# Substitutions in a minibinder against a bacterial CbrC family protein

The target is a bacterial protein of the CbrC family, possibly a single domain of it. Its site combines a hydrophobic patch with polar and charged loops.

Target sequence: MERPAFTYHPNAYALSFEEVDGICDCCGQPRTLRYRGPFYTRLRPDYLCPWCIADGRAVASYEGEFTGWSDIEGVSPDPADPPPSIARELLLEICERTPGYPSWQQSVWLSHCERPCAFLGFAGSDDLLPILDQVRPDVAEVNPRDADWVLAHLSRDGMMVGCLFQCLECGQHRLHVDLG

Starting binder, 72 residues: MTEEEKAKEVLKKLAKVLVEENFDPLEMFKVLFTAIEEVGKEAGLTEEEIKKAKKTVNKLAWPIIFKVWEER

In silico complex, binder last:
């Protein structure tokens, strides 16, 4: 049986799953892929397979979310603010049917062209050199006086990590810096 | 003085001490986040609550740490 594809987390199997035999707590099926990423619920299942994430059963069964609504760029936590321009079905896909990514701080899911970006993975300074012009503005927006220092000190797996995204409409790369 | 203003003043003093000990901004953040983790664990905070606390402290500390570093 072919494993599901995740439009907004195309490298999910390398980043948020481990290969281990077990029984999925959600669907009861014998599986070889166990989810190891974030899942915000009152009682987290021990073994969660990718099929139950992709079709929404995990969120329905455990009343959880993989990414918080207000963690998506463009979505305000204040109910007095205008609703987001991003289509509701896309927000639900991110929050309820897309594996999250591990992070030091509360995660951020970047958007562009009025839709969520695809999370590509973690990046260090050398990974970003070919696309530096694309990602520098994101760093400078948060860190206007120190953007060059930040861009020079990222690692894929260290204390200061680049979380790399790409817009699926125009191809623009975006960067969120996670610090732990 | 407000609670936030007191926190910023203390963070500035801490950053100055750390710069005198030759800590760069990453090392200064390491000190802060280690303290948050240890205090949070002793207080019974969940991993998610600690992540939220780190994000809150990061917003407050970032401009202070880099300003002190630039003025070293």
């Amino acid at each position: 049986m072919e494993r599901p594809a995740f439009t907004y987390h195309p490298n999910a199997y390398a980043l948020s799953f481990e290969e281990v035999d077990g029984i999925c707590d959600c669907c009861g099926q014998p599986r070889t892929l166990r989810y190891r990423g974030p899942f915000y619920t009152r009682l987290r299942p021990d073994y969660l397979c990718p099929w139950c994430i992709a079709d929404g059963r995990a969120v329905a069964s455990y009343e959880g979310e993989f990414t918080g609504w207000s963690d998506i760029e463009g979505v305000s936590p204040d109910p007095a603010d205008p609703p987001p321009s991003i289509a509701r079905e896309l927000l639900l896909e991110i929050c309820e049917r897309t594996p999250g990514y591990p992070s030091w701080q509360q995660s951020v899911w970047l958007s562009h062209c009025e839709r969520p970006c695809a999370f590509l993975g973690f990046a260090g300074s050398d990974d970003l050199l070919p696309i530096l012009d694309q990602v520098r503005p994101d760093v400078a927006e948060v860190n206007p006086r120190d953007a060059d220092w930040v861009l020079a000190h990222l690692s894929r797996d260290g204390m200061m990590v680049g979380c790399l995204f790409q817009c699926l409409e125009c191809g623009q790369h975006r960067l969120h810096v996670d610090l732990g | 003085m407000t609670e936030e203003e007191k926190a910023k003043e203390v963070l500035k003093k801490l950053a100055k001490v750390l710069v005198e000990e030759n800590f760069d901004p990453l090392e200064m953040f390491k000190v802060l986040f280690t303290a948050i983790e240890e205090v949070g664990k002793e207080a019974g905070l969940t991993e998610e609550e600690i992540k939220k606390a780190k994000k809150t402290v990061n917003k407050l500390a970032w401009p202070i740490i880099f300003k002190v570093w630039e003025e070293r």

The binder's second helix lies against target Trp149, Met159, Met160 and Leu179. Its third helix runs from target Tyr40 past Gln105 to the loop carrying Asn143, Arg145 and Asp146.

None of these binders has been made or assayed; all structures and outcomes are computed. Each variant is compared with the reference, the best design so far, beginning with the starting binder.

## Variant 1

Problem: Binder Asn58, in the third helix, rests against target Gln105. How does phenylalanine in place of Asn58 fare?

Solution: It underperforms in silico and is dropped. No reliable pose emerges, so contacts cannot explain the loss, though the ring may be too bulky here.

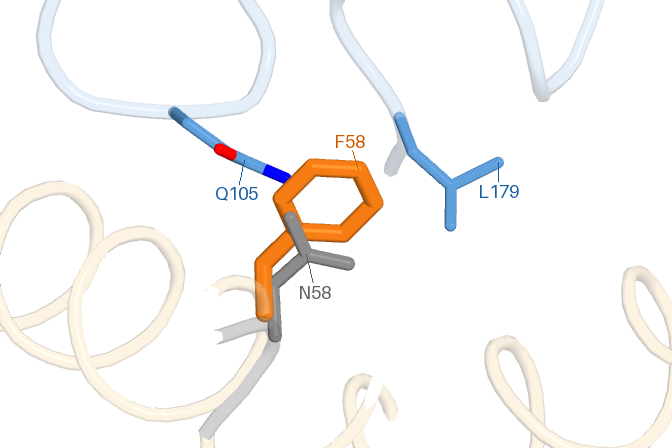
Phenylalanine (orange) in place of Asn58 (gray), with target Gln105 and Leu179 (blue). In every panel, a dashed line is a polar contact in that particular model; a bond that most other predictions lack is treated as absent in the text.

## Variant 2

Problem: Binder Lys55, in the third helix, only grazes the target loop from Gln105 to Val108. What does methionine in place of Lys55 do?

Solution: The substitution is computed to be unfavorable, and lysine stays. The variant cannot be placed with confidence; perhaps a wholly nonpolar side chain suits this largely polar loop poorly.

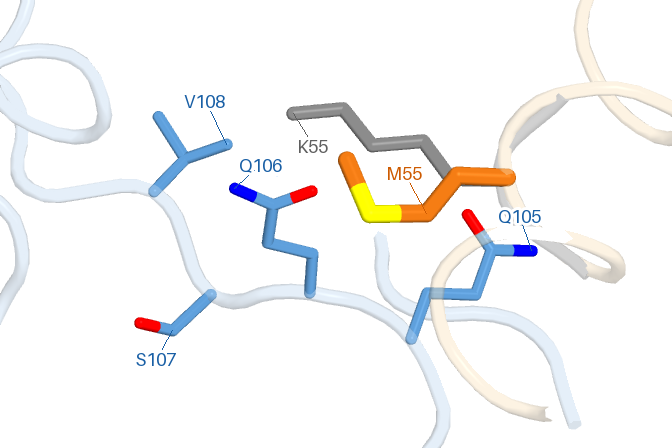
Methionine in place of Lys55, overlaid on the reference pose beside target Gln105 to Val108.

## Variant 3

Problem: Early in the third helix, binder Glu48 leans on target Tyr40. What follows from arginine in place of Glu48?

Solution: This variant far outperforms the reference in silico and replaces it. Arginine keeps the Tyr40 contact and adds a salt bridge to target Glu65. The charge reversal probably turns repulsion into attraction.

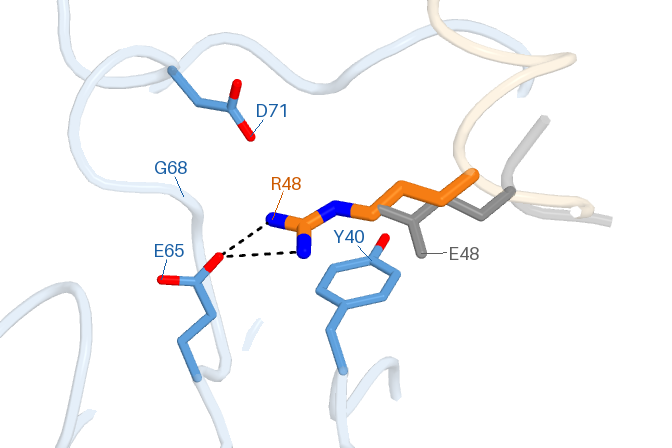
Arginine in place of Glu48, with target Tyr40 and Glu65.

## Variant 4

Problem: Binder Leu26, in the second helix, nestles against target Trp149 and Met160. How does phenylalanine in place of Leu26 compare?

Solution: It underperforms in silico, so leucine remains. The ring touches target Met159 and Met160 but loses Trp149, suggesting that branched leucine fits this hydrophobic patch better.

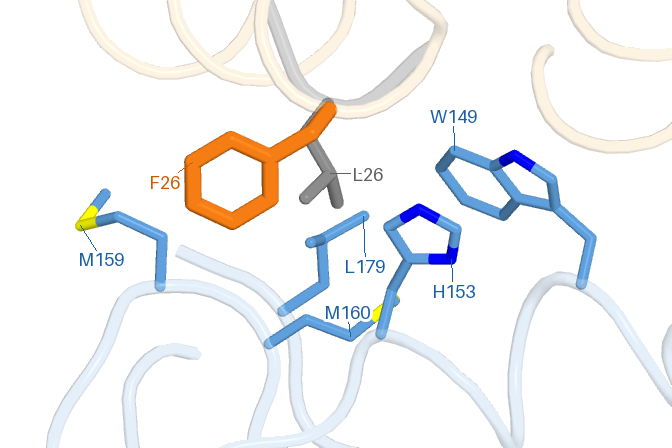
Phenylalanine in place of Leu26, with target Trp149, Met159 and Met160.

## Variant 5

Problem: Late in the third helix, binder Phe66 meets target Asp146 and Trp149. What happens with leucine in place of Phe66?

Solution: Leucine is computed to be unfavorable and is not kept. It reaches the same partners, and binder Trp62 gains a hydrogen bond to target Asn143. The smaller side chain may nevertheless cover Trp149 less fully than an aromatic ring does.

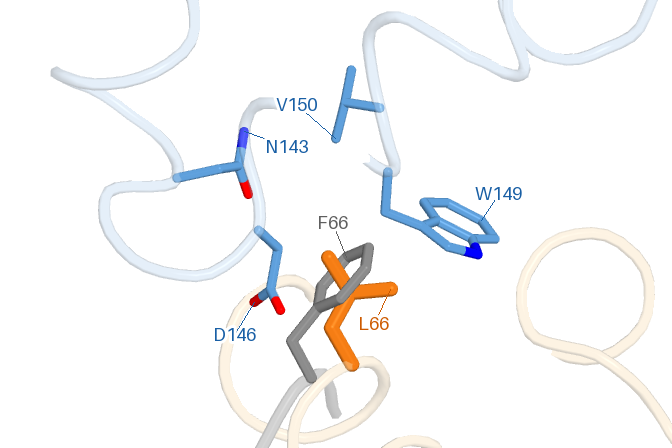
Leucine in place of Phe66, with target Asp146, Trp149 and Val150.

## Variant 6

Problem: Binder Lys51, in the third helix, hydrogen-bonds to the backbone of target Ser103, lies along Gln105 and shares a backbone hydrogen bond with Gln106. What is the effect of alanine in place of Lys51?

Solution: The variant underperforms in silico by a wide margin, and lysine stays. The Gln105 and Gln106 contacts survive, and binder Leu26 picks up target His153, but the Ser103 bond disappears. Lysine's amine likely anchors the helix to this loop.

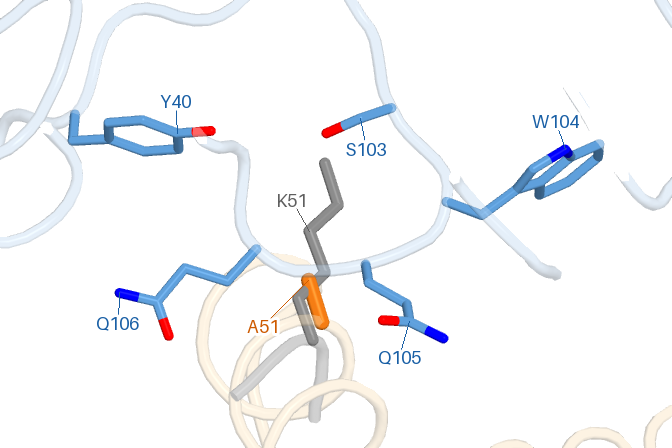
Alanine in place of Lys51, with target Ser103 to Gln106.

## Variant 7

Problem: The neighboring binder residue, Lys52, sits against target Gln106. How does aspartate in place of Lys52 perform?

Solution: Computed to be unfavorable, it is set aside. Aspartate scarcely reaches Gln106, and binder Lys55 shifts from that residue to target Gln105. Lost reach may be responsible, although the charge changes too.

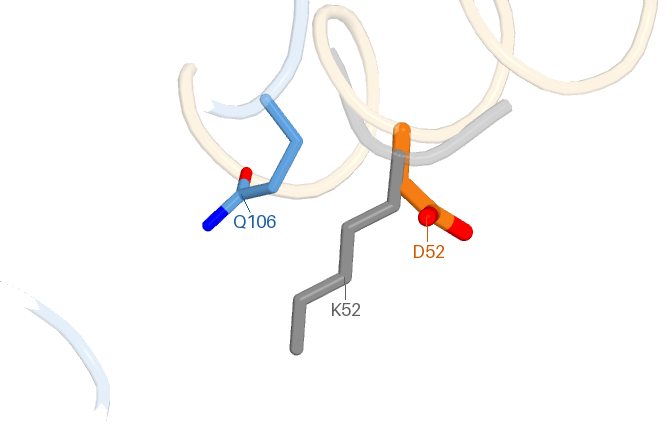
Aspartate in place of Lys52, with target Gln106.

## Variant 8

Problem: Near the third helix's end, binder Glu70 lies against target Arg145 and forms a salt bridge with it, close to the like-charged target Asp146. What does arginine in place of Glu70 do?

Solution: It outperforms in silico and becomes the reference. Arginine pairs with Asp146 while still touching Arg145 despite their shared charge, and binder Trp69 gains contact with target Trp149. Relief of repulsion from Asp146 is a plausible contributor.

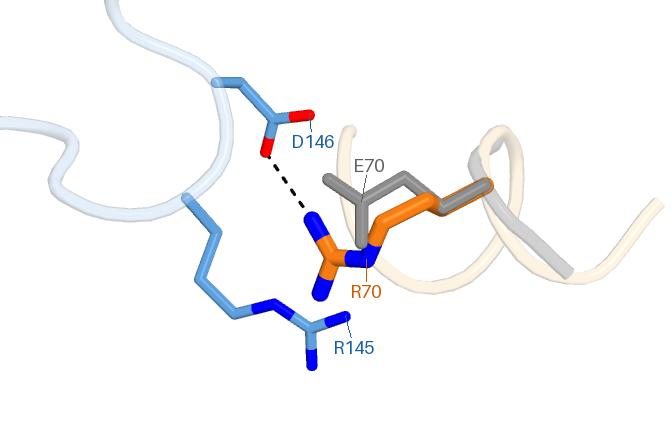
Arginine in place of Glu70, with target Arg145 and Asp146.

## Variant 9

Problem: Binder Asn58 still contacts target Gln105. What comes of glutamine in place of Asn58, the same amide on a longer stem?

Solution: The variant underperforms in silico, leaving the reference unchanged. Glutamine hydrogen-bonds to Gln105 and touches target Leu179, while binder Phe33 gains target Met159. These added contacts do not explain the loss, but together with the phenylalanine result it suggests limited room.

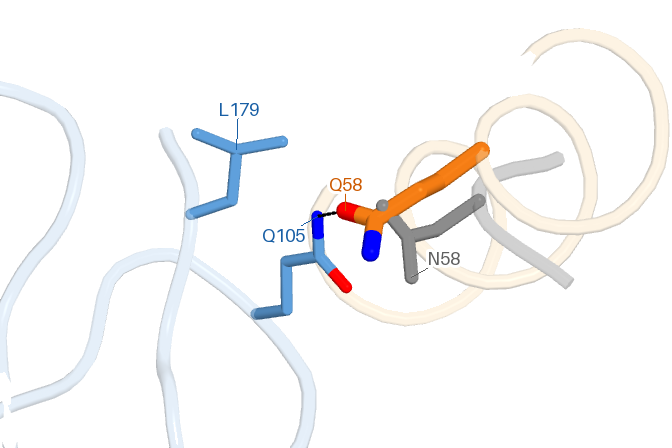
Glutamine in place of Asn58, with target Gln105 and Leu179.

## Variant 10

Problem: Binder Trp62, in the third helix, presses against target Asn143, Val150 and Leu179. How does arginine in place of Trp62 fare?

Solution: The two are about level in silico, and the reference stands. Arginine gives up the packing but hydrogen-bonds to Asn143, and binder Leu26 gains target His153. These changes may roughly cancel.

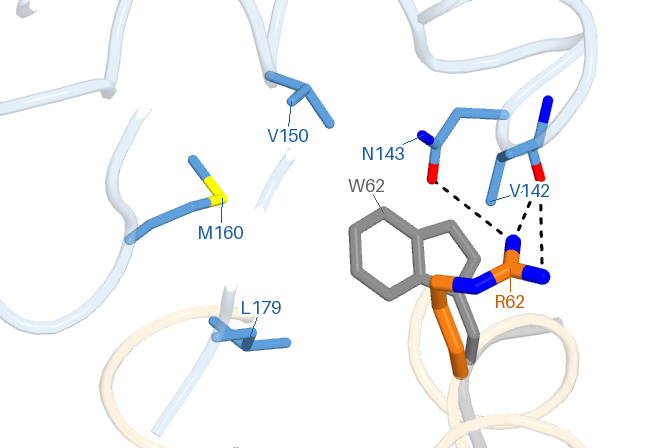
Arginine in place of Trp62, with target Asn143, Val150 and Leu179.

## Variant 11

Problem: With binder Trp62 again facing target Asn143, Val150 and Leu179, what happens with lysine in place of Trp62?

Solution: Lysine is computed to be strongly unfavorable and is discarded. Without a trustworthy pose, the reason is uncertain. It may bring a concentrated charge near hydrophobic residues without the compensating hydrogen bond that arginine's broader tip makes.

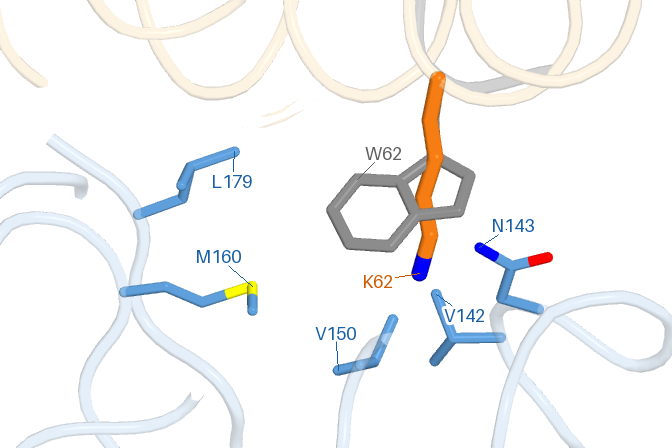
Lysine in place of Trp62, overlaid on the reference pose beside target Asn143, Val150 and Leu179.

## Variant 12

Problem: Binder Arg70 touches the like-charged target Arg145 and forms a salt bridge with Asp146. How does threonine in place of Arg70 compare?

Solution: It is computed to be roughly neutral, so arginine is retained. Threonine makes no lasting target contact. Binder Trp69 loses target Trp149, while binder Leu26 gains target Met159 and binder Trp62 hydrogen-bonds to Asp146. The earlier gain here therefore probably owes more to removing glutamate than to the salt bridge.

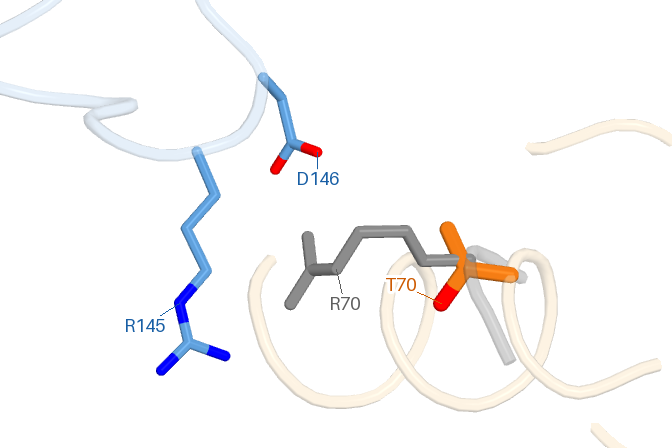
Threonine in place of Arg70, with target Arg145 and Asp146.

## Variant 13

Problem: Binder Arg48 rests on target Tyr40 and pairs with target Glu65. What is the effect of alanine in place of Arg48?

Solution: Alanine underperforms in silico and is not adopted. It still touches Tyr40, which points to the missing salt bridge as the likely cost.

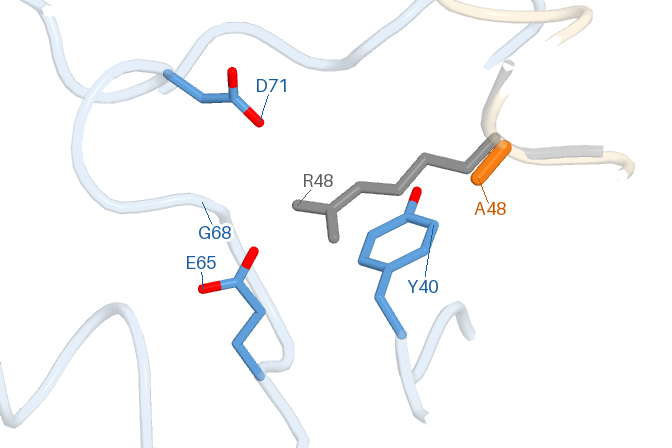
Alanine in place of Arg48, with target Tyr40 and Glu65.

## Variant 14

Problem: In the current reference, binder Lys55 lies against target Gln106. What follows from tyrosine in place of Lys55?

Solution: Little changes in silico, and lysine stays. Tyrosine keeps Gln106 and also reaches target Val108, apparently for no net benefit. Its hydroxyl may preserve a polar character that methionine lacks.

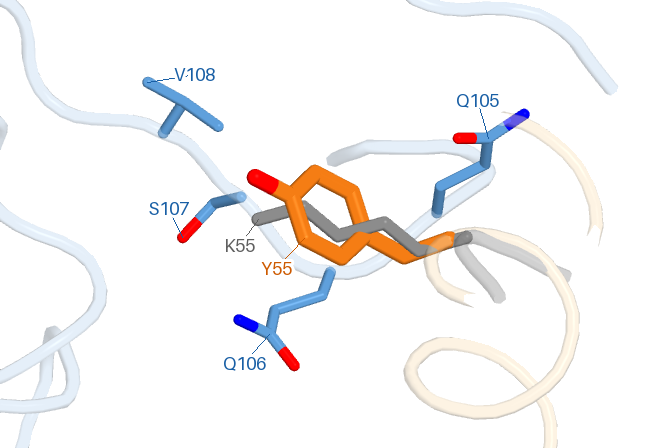
Tyrosine in place of Lys55, with target Gln106 and Val108.

## Variant 15

Problem: Binder Trp62 spans target Asn143, Val150 and Leu179. How does methionine in place of Trp62 perform?

Solution: The substitution is computed to be favorable and joins the reference. Methionine retains Asn143 and Leu179 but not Val150, so the contacts alone do not explain the gain. A flexible, uncharged side chain may settle here more easily than the rigid indole.

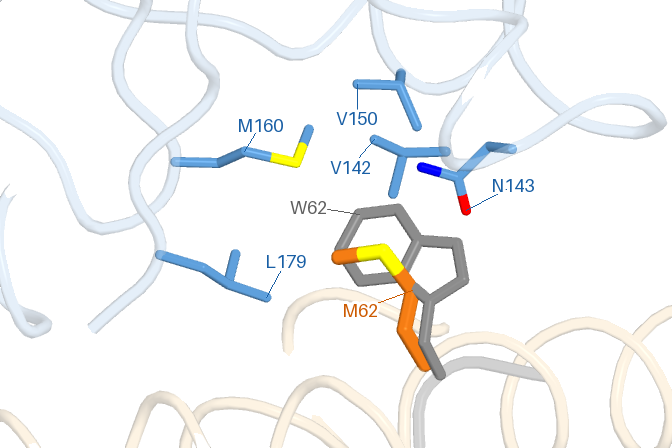
Methionine in place of Trp62, with target Asn143, Val150 and Leu179.

## Variant 16

Problem: Binder Lys55 continues to touch target Gln106. What does arginine in place of Lys55 do?

Solution: This variant roughly matches the reference in silico and is not carried forward. Arginine meets the same Gln106, so the two long, positive side chains seem interchangeable here.

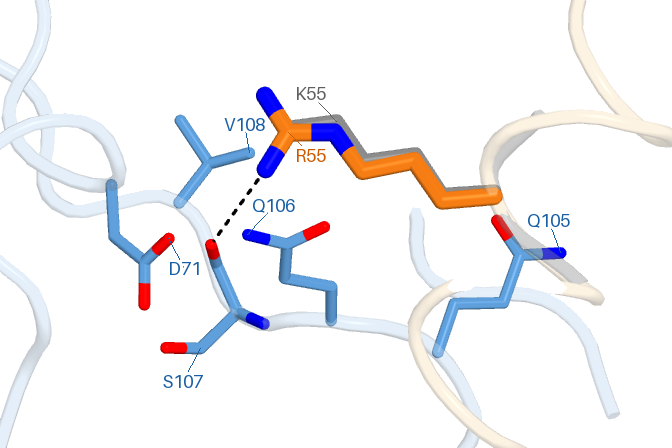
Arginine in place of Lys55, with target Gln105 to Val108.

## Variant 17

Problem: Binder Arg48 contacts target Tyr40 and Glu65, forming a salt bridge with the latter. What comes of glutamate in place of Arg48?

Solution: The reversion underperforms heavily in silico, and arginine stays. Glutamate keeps only Tyr40. Its loss is larger than alanine's, consistent with repulsion from Glu65 on top of a broken salt bridge.

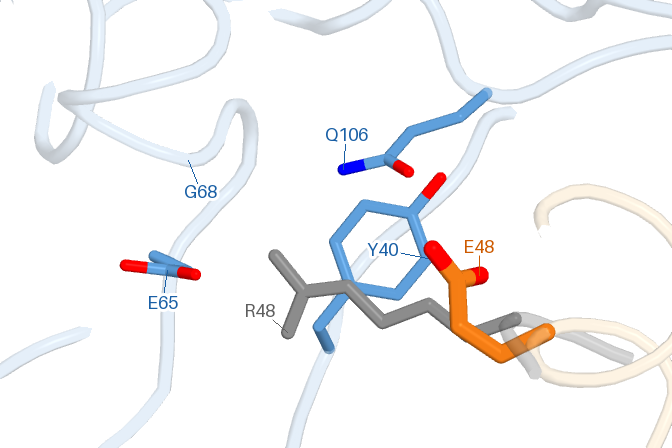
Glutamate in place of Arg48, with target Tyr40 and Glu65.

## The final design and what the target favors

The best design has arginine in place of Glu48, methionine in place of Trp62 and arginine in place of Glu70. It far outperforms the starting binder in silico, and its interface is predicted with confidence.

Final sequence: MTEEEKAKEVLKKLAKVLVEENFDPLEMFKVLFTAIEEVGKEAGLTEREIKKAKKTVNKLAMPIIFKVWRER

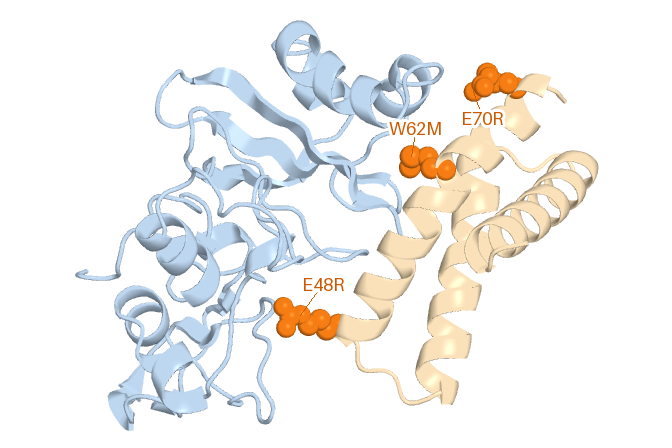
The final complex, with the target pale blue, the binder pale orange and the substituted side chains as orange spheres.

The predictions most clearly favor long, positive side chains early in the binder's third helix: arginine at 48 to pair with target Glu65, and lysine at 51 to reach the backbone of target Ser103. They disfavor alanine at either position, aspartate for the lysine at 52, and glutamate at 48.

Around target Trp149, the predictions prefer leucine at binder position 26 and phenylalanine at 66; exchanging either residue type for the other is unfavorable. At binder position 62, beside target Asn143 and Leu179, methionine does best, tryptophan and arginine are tolerated, and lysine fares very poorly.

Elsewhere on the binder, the predictions favor compact asparagine over glutamine or phenylalanine at 58, and a polar-tipped side chain over methionine at 55. At position 70, near target Asp146, arginine and threonine serve about equally, and the computed preference appears to be for avoiding glutamate.